Interviewer: The target is the inhibitor of vertebrate lysozyme from Acetobacter: MKHILLLTGLALGLAGAATAHAESGKKQASAMDLSNYAAEVAQNPKNATAYRTMAALPDWVKTGRGTSSPTRPITISGKRYLVGHICEPHNCAQNQMDVLFAEDGKKAWGLVSTHVGKTLYQLPLGDPDEALMTALLASYHAENPDEGKP

The starting design is a 91-residue minibinder: ELESYSERDSAKSALIFAFLQFQYVLKNKNNRSPSMIERSRSFFLGIASDVEEKVDSEEAKEIVSKLKDAVKGDKPYDDYKDLLLKFAESD

Predicted complex (target, then binder):
Amino acid sequence: MKHILLLTGLALGLAGAATAHAESGKKQASAMDLSNYAAEVAQNPKNATAYRTMAALPDWVKTGRGTSSPTRPITISGKRYLVGHICEPHNCAQNQMDVLFAEDGKKAWGLVSTHVGKTLYQLPLGDPDEALMTALLASYHAENPDEGKP
Amino acid sequence: ELESYSERDSAKSALIFAFLQFQYVLKNKNNRSPSMIERSRSFFLGIASDVEEKVDSEEAKEIVSKLKDAVKGDKPYDDYKDLLLKFAESD
């Protein structure tokens, strides 16, 4: 199963997520190194200018002071990215952002997801193309597995 | 300062966020595509219409209505800062 998943004809899902996801996640967790968490990646001098160009207010978005998860390397259309998730402290279900960081640190893209009651409102940031948008949406659904359930 | 109110009320949090996002985009409009400006406007107006239906007080509804007019008319934040703070503090 595991090597078939890495080598299957679902190589379209081989956008790097599955392979890099497993390896990067274990390494980050074992080292207790938080530098690969999305909030820390956003504040890292390598990425901070691109992140700030993409992101706007409020403060948890601008500063990266949100609750965040470890980033994962992914490959989209032959290019490498880090994907991560940041949300508003104490309000993660209502206000979230999924973020893609270009490997070279020169560009970032986001998907802000905000609920009012049960209605979801989403705003793409940084003008992601369809492939990047698909990756941001996949990240959102991975962080919100119960979305849409009764 | 305004960001601290988001922790107490998710509907108010969403509206405050969407308004501030639009104002940030508008403040930098010379470096923004028309599409980015219109996406930010629509994001706010959708949230604001939902919030307007959910708030209980006529004062809060009136504030939301005024914020909607501000966004439709591209009014700068400084004209509406006190109103936004009043909304954030309202019940």

Where do they meet?

Designer: The binder's first helix lies against the target's Ala56 to Pro58 loop and strand residues Val112 and Leu123. Its second helix covers the target's Thr114, Val116 and Tyr121 to Leu123. All structures and binding effects here are computed, not measured. Each trial mutates the parent sequence, meaning the best design so far.

Interviewer: The binder's Asp50, in helix 2, rests on target Val116 and Tyr121 and hydrogen bonds to that tyrosine. Is the binder improved by D50L?

Designer: It appears not; predicted binding worsens sharply. No reliable pose emerges. Leucine cannot make that hydrogen bond, which may be the cause.

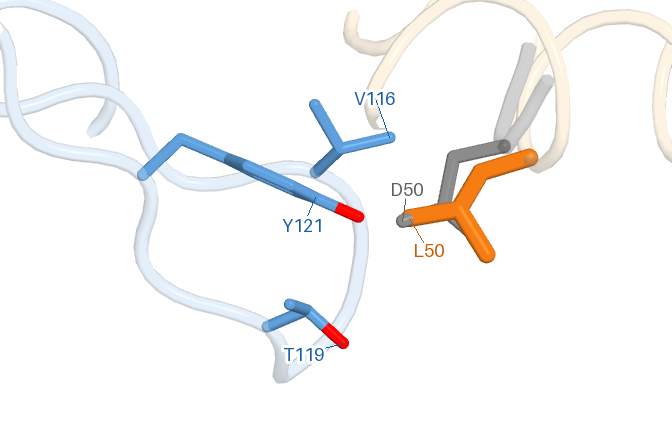
D50L beside target Val116, Thr119 and Tyr121, with the old side chain gray, the new one orange and target residues blue. Here and below, any dashes link polar atoms that lie close in one sampled model; some don't hold up in repeat predictions, and the text doesn't count them.

Interviewer: Ala14, in binder helix 1, only grazes target Thr114, His115 and Val116. Does A14L compromise binding relative to the parent sequence?

Designer: Yes, the prediction is worse. Leucine packs against Thr114, but the binder's Ile47, Asp50 and Lys54 all lose target Val116. The extra bulk probably props helix 2 away from it.

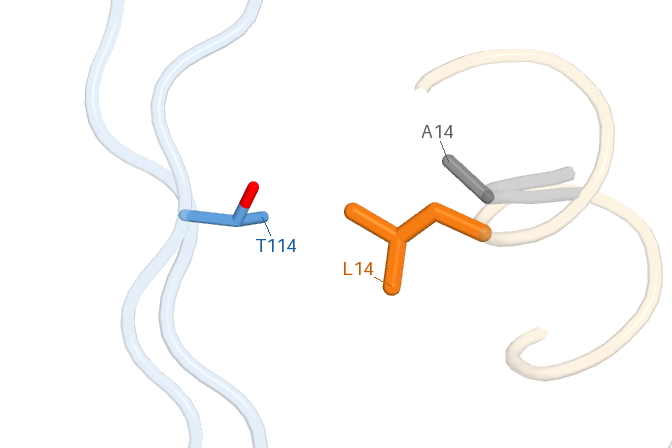
A14L with target Thr114, the old binder overlaid on the new pose.

Interviewer: Ile47, in binder helix 2, sits on target Val116 and Tyr121. After I47Q, does the binder attach better?

Designer: No, it is predicted to attach less well. The pose changes, and glutamine finds no lasting contact. A polar amide is probably a poor partner for that valine and aromatic ring.

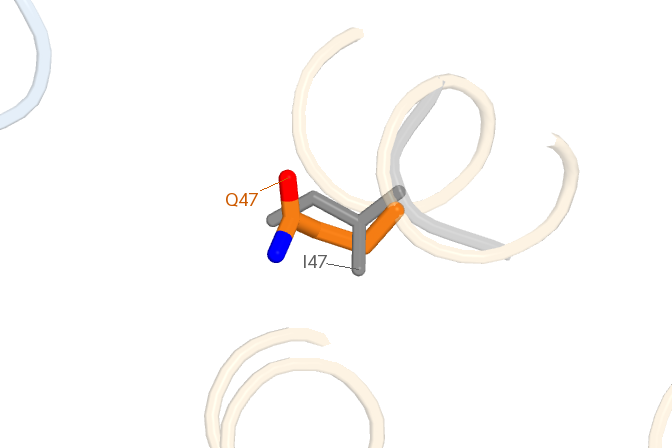
I47Q, the old binder overlaid on the new pose, with no target residue near enough to draw.

Interviewer: The binder's Phe17, in helix 1, contacts target Leu57, Pro58 and Val112. Does F17W improve binding, or is it a liability?

Designer: It improves predicted binding, so Trp17 joins the parent sequence. Tryptophan packs against target Ala56, Pro58, Val112 and Leu123 and hydrogen bonds to the Ala56 backbone. The binder's Gln21 also bonds to that backbone and its Tyr24 reaches target Ala55, though its Leu20 loses Leu57. The larger ring likely fills this hydrophobic patch better, while adding an NH donor.

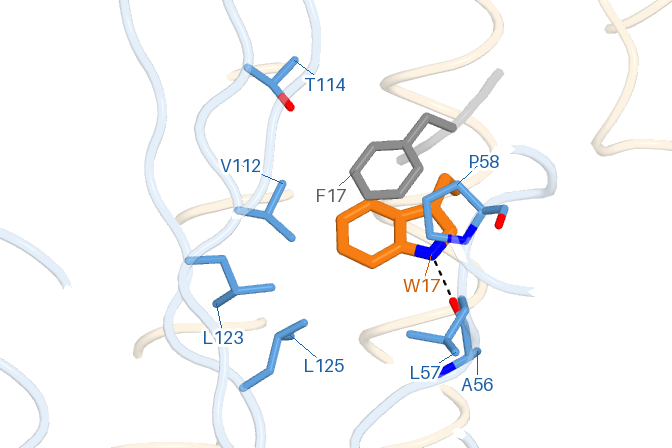
F17W among target Ala56, Leu57, Pro58, Val112, Thr114, Leu123 and Leu125.

Interviewer: Further along binder helix 1, Tyr24 lies on target Ala55 and Ala56 and hydrogen bonds to the Thr53 backbone. Is Y24S an improvement?

Designer: It appears not; modelled binding worsens. Serine touches target Leu57 and bonds to its backbone, but the tyrosine's contacts go, as does the bond from binder Gln21 to Ala56. Serine may be too short to cover this loop.

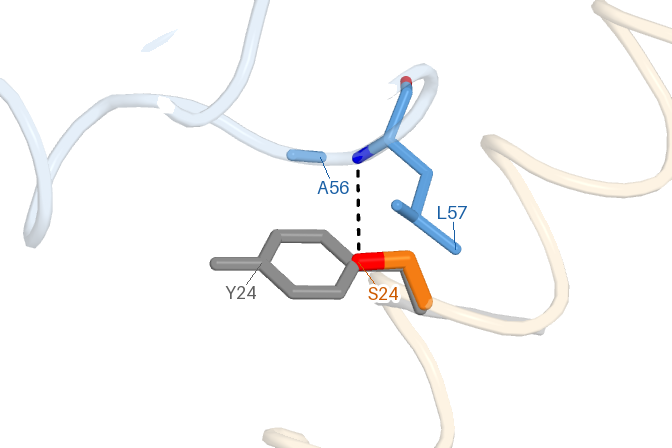
Y24S with target Ala56 and Leu57, the old binder overlaid on the new pose.

Interviewer: In this parent sequence, Ala14 just brushes target Thr114. Does A14Y compromise binding?

Designer: Yes, severely, in the prediction. Tyrosine packs on Thr114 and hydrogen bonds to target Asn95, but the pose shifts. Binder Trp17 gains a bond to the Leu57 backbone, while the binder's Gln21, Tyr24 and Asp50 lose their links to target Ala56, Ala55 and the hydrogen bond with Tyr121, respectively. As with leucine, there seems to be too little room.

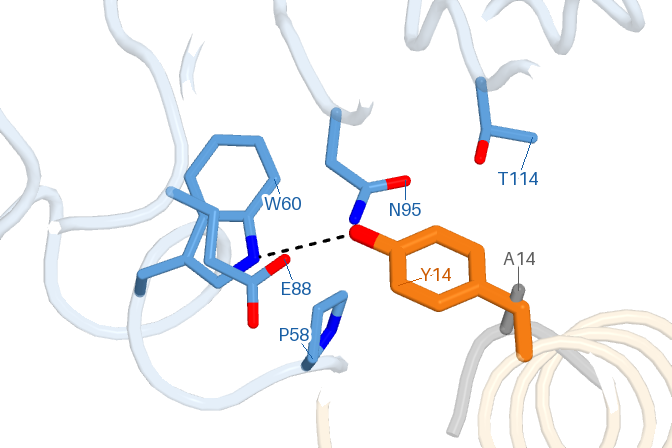
A14Y near target Pro58, Trp60, Glu88, Asn95 and Thr114.

Interviewer: Met36, in binder helix 2, leans on target Pro124 and Asp127. Does the binder attach better after M36Q?

Designer: Yes, it is predicted to attach better, and Gln36 is carried forward. Glutamine hydrogen bonds to the backbone of target Pro124 and Gly126 and packs against Leu125. Exposed backbone probably suits an amide better than methionine's thioether.

The pose also shifts. Binder Trp17 reaches target Thr114, Gln21 trades its Ala56 bond for packing on Leu57, and Tyr24 leaves Ala55. The binder's Arg32 gains a bond to the target's Met54 backbone.

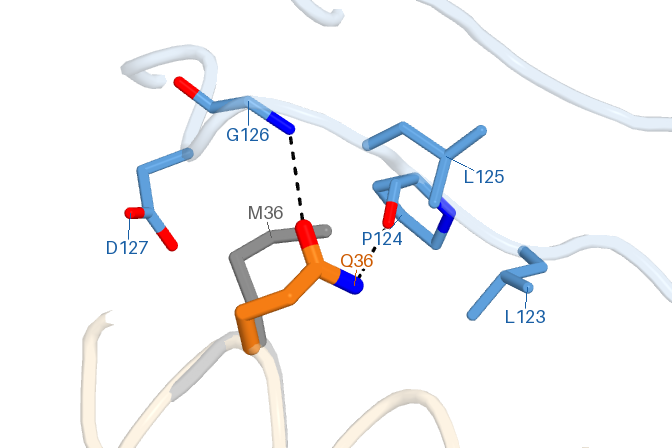
M36Q beside target Leu123 to Asp127, the old binder overlaid on the new pose.

Interviewer: The binder's Tyr24 now meets target Ala56, Leu57 and Lys62. Is Y24L a gain or a liability?

Designer: A large predicted liability. Leucine holds no consistent contact, and the newly gained contacts of binder Trp17, Gln21 and Arg32 disappear. The position may need more reach and a polar tip.

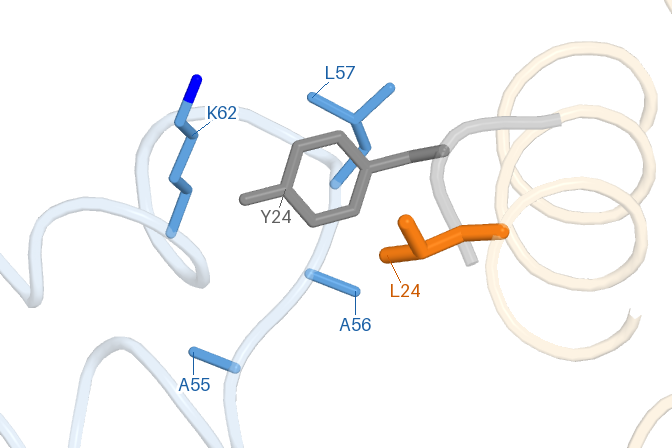
Y24L near target Ala55, Ala56, Leu57 and Lys62.

Interviewer: Ser13, in binder helix 1, has no stable contact with the target. Does S13Q improve the binder?

Designer: It appears not; predicted binding hardly changes, and the serine stays. Glutamine finds no steady partner either, which probably explains the indifference, although binder Gln21 slips off target Leu57.

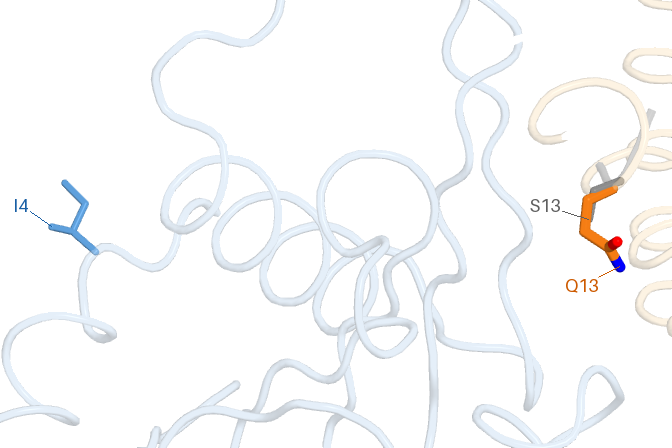
S13Q with target Ile4.

Interviewer: Arg39, in binder helix 2, packs against target Pro124 and forms a salt bridge with Asp127. Does R39M compromise binding?

Designer: No, it roughly matches the parent sequence in the prediction, though it is not adopted. Methionine keeps the Pro124 contact without the salt bridge, suggesting that the charge pair adds little.

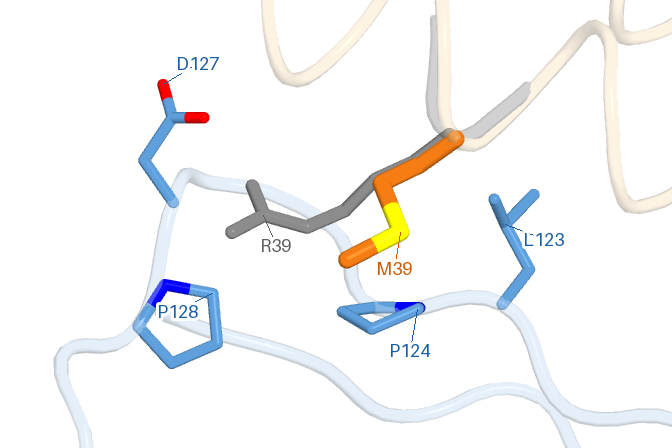
R39M near target Leu123, Pro124, Asp127 and Pro128.

Interviewer: The binder's Gln36 bonds to the backbone of target Pro124 and Gly126 and touches Leu125. With Q36N, does the binder attach better?

Designer: No, less well, by prediction. Asparagine merely rests against target Asp127, and the pose shifts. Binder Trp17 moves from Thr114 to Ala56 and Leu123, Gln21 moves from Leu57 to Ala55, and Arg32 loses a bond to the Ala55 backbone. One methylene shorter, the amide probably cannot reach the backbone that glutamine holds.

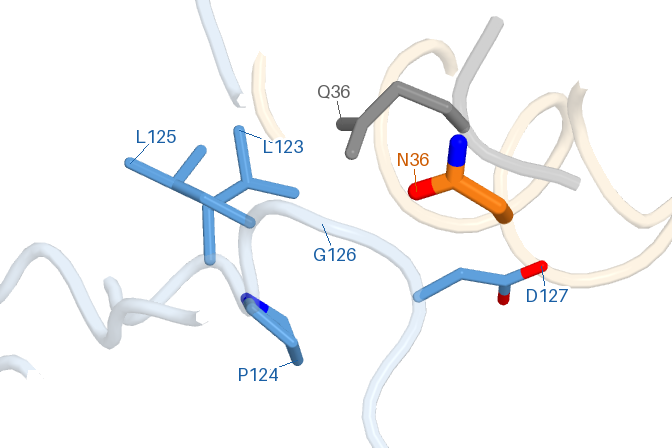
Q36N beside target Leu123 to Asp127.

Interviewer: Binder Asp50 still packs on target Val116 and Tyr121, with its hydrogen bond to the tyrosine. Does D50T help or hurt?

Designer: Neither; it is computed to be neutral, and aspartate stays. Threonine preserves both the packing and the bond. Set beside leucine, this suggests that a small hydrogen-bonding side chain matters here more than a negative charge.

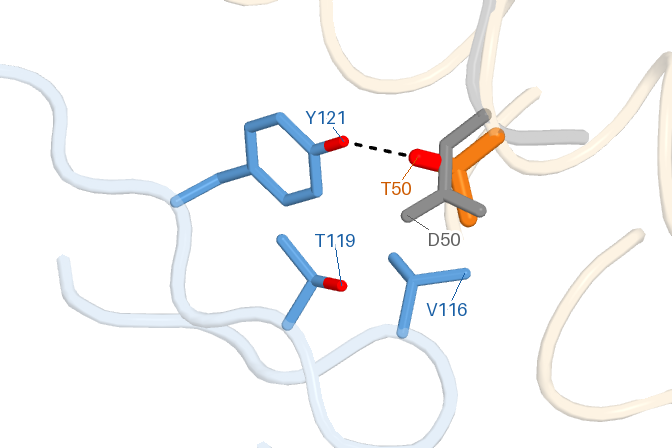
D50T with target Val116, Thr119 and Tyr121.

Interviewer: Gln21, in binder helix 1, lies against target Leu57. Is the design improved by Q21Y?

Designer: It appears not; predicted binding falls steeply. Tyrosine packs against target Ala56, Leu123 and Leu125. Binder Ser10 gains bonds to target Asn91 and Asn95, and Trp17 to the Leu57 backbone. But Trp17 loses Thr114, and binder Arg32 loses its bonds to the Met54 and Ala55 backbone. The ring may wedge the binder out of a better fit.

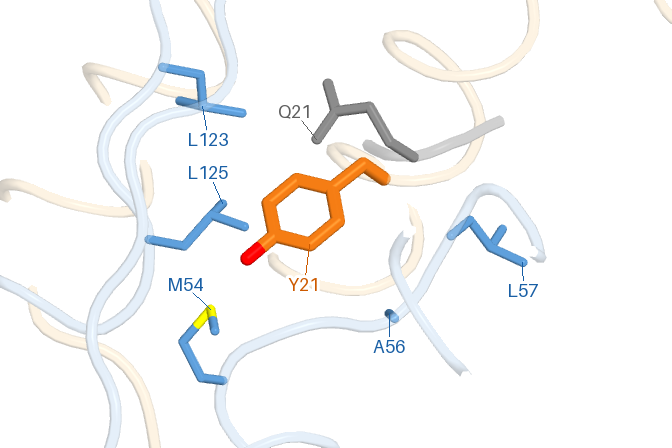
Q21Y among target Met54, Ala56, Leu57, Leu123 and Leu125.

Interviewer: The binder's Phe43, in helix 2, spans target Thr114, Tyr121, Gln122 and Leu123. Does F43M compromise binding?

Designer: Yes, heavily, in the model, and no dependable pose remains. Methionine is hydrophobic too, so the broad, rigid ring is probably what this strand surface needs.

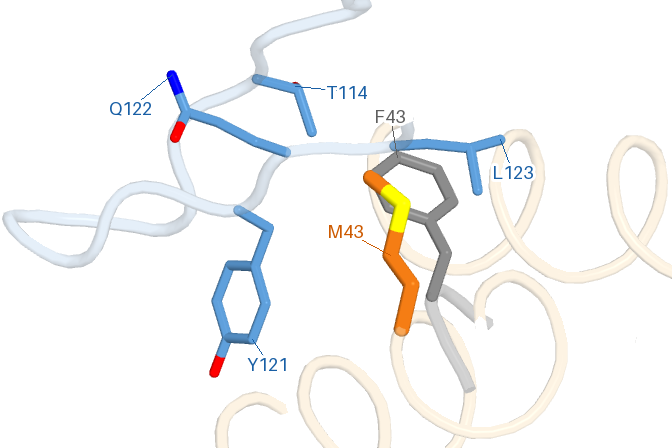
F43M with target Thr114, Tyr121, Gln122 and Leu123.

Interviewer: Take binder Tyr24 again, against target Ala56, Leu57 and Lys62. Does Y24E make the binder attach better?

Designer: No, the prediction is about as before, so tyrosine remains. Glutamate keeps those contacts, adding a hydrogen bond to the Leu57 backbone and a salt bridge with Lys62. A ring seems dispensable if the side chain offers both reach and a polar end, a combination serine and leucine lack.

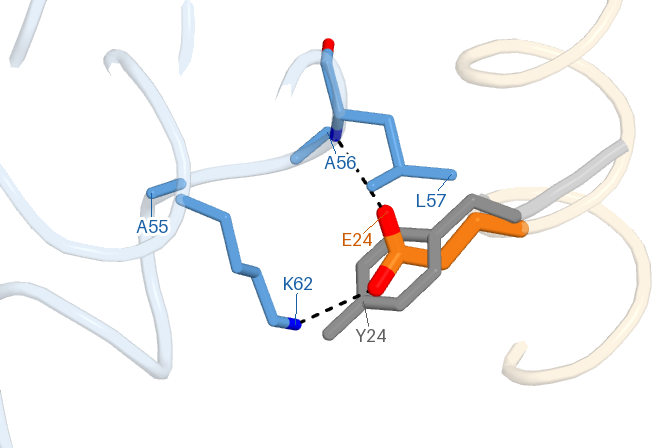
Y24E near target Ala55, Ala56, Leu57 and Lys62.

Interviewer: Ser33, in a binder loop, hydrogen bonds to target Asp127. Does S33T improve binding, or is it a liability?

Designer: It is predicted to be a serious liability. Threonine keeps the bond and also packs against Asp127, so the contacts do not explain the drop.

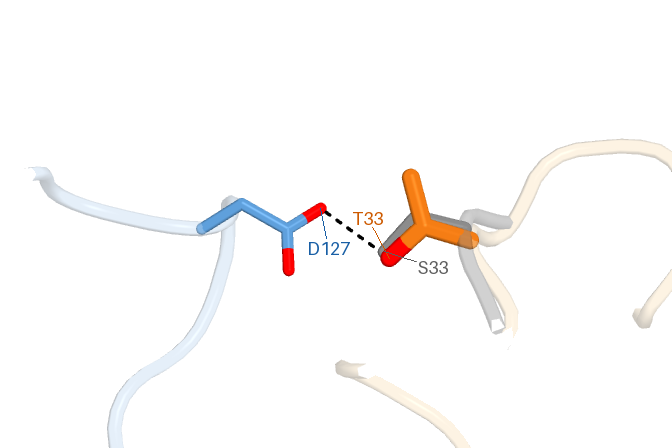
S33T with target Asp127.

Interviewer: Gly46, in binder helix 2, scarcely meets target Tyr121. Is the binder improved by G46L?

Designer: It appears not; predicted binding is about level, and glycine stays. Leucine packs against Tyr121, binder Val51 reaches target Val116, and Trp17 gains Asn95 and a bond to the Leu57 backbone. Meanwhile binder Ile47 loses Val116 and Gln21 loses Leu57. The gains and losses may cancel.

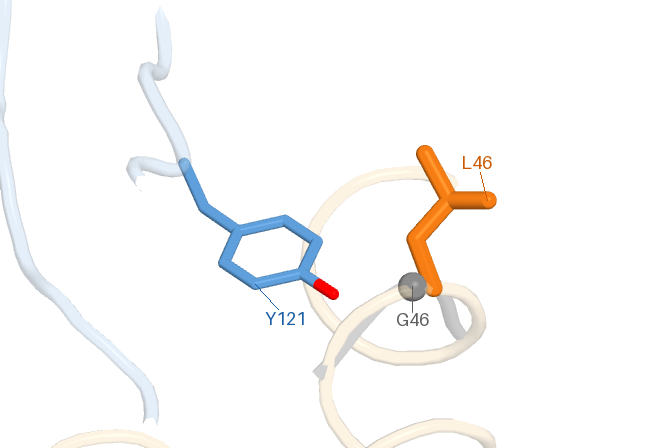
G46L with target Tyr121.

Interviewer: Which design comes out best?

Designer: The one carrying F17W and M36Q, predicted to bind far better than the start, with a confidently modelled interface: ELESYSERDSAKSALIWAFLQFQYVLKNKNNRSPSQIERSRSFFLGIASDVEEKVDSEEAKEIVSKLKDAVKGDKPYDDYKDLLLKFAESD

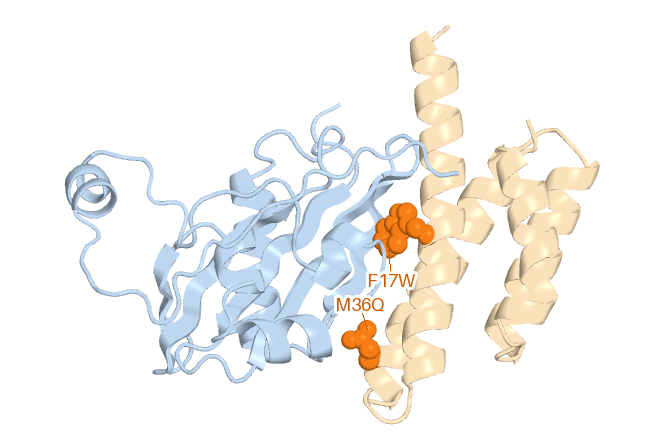
The final complex, target pale blue and binder pale orange, with the side chains changed by F17W and M36Q as orange spheres.

Interviewer: What does this target want from a binder?

Designer: The predictions favor a hydrophobic center: tryptophan at binder position 17 over target Leu57, Pro58, Val112 and Thr114, phenylalanine at 43 across Thr114 and Tyr121 to Leu123, and isoleucine at 47 on Val116 and Tyr121.

Around that center they favor polar side chains of suitable length. Glutamine at binder position 36 reaches the target's Pro124 and Gly126 backbone, aspartate or threonine at 50 bonds to Tyr121, and tyrosine or glutamate at 24 covers Ala56, Leu57 and Lys62. In the binder's loop, Arg32 holds the target's Met54 and Ala55 backbone, and Ser33 is best left as serine. Binder positions 13, 39 and 46 tolerate the changes tried.

The predictions disfavor bulk at 14, tyrosine at 21, serine or leucine at 24, a shorter amide at 36, losing the ring at 43, glutamine at 47 and leucine at 50. A new contact is no guarantee of better predicted binding, especially when it displaces others.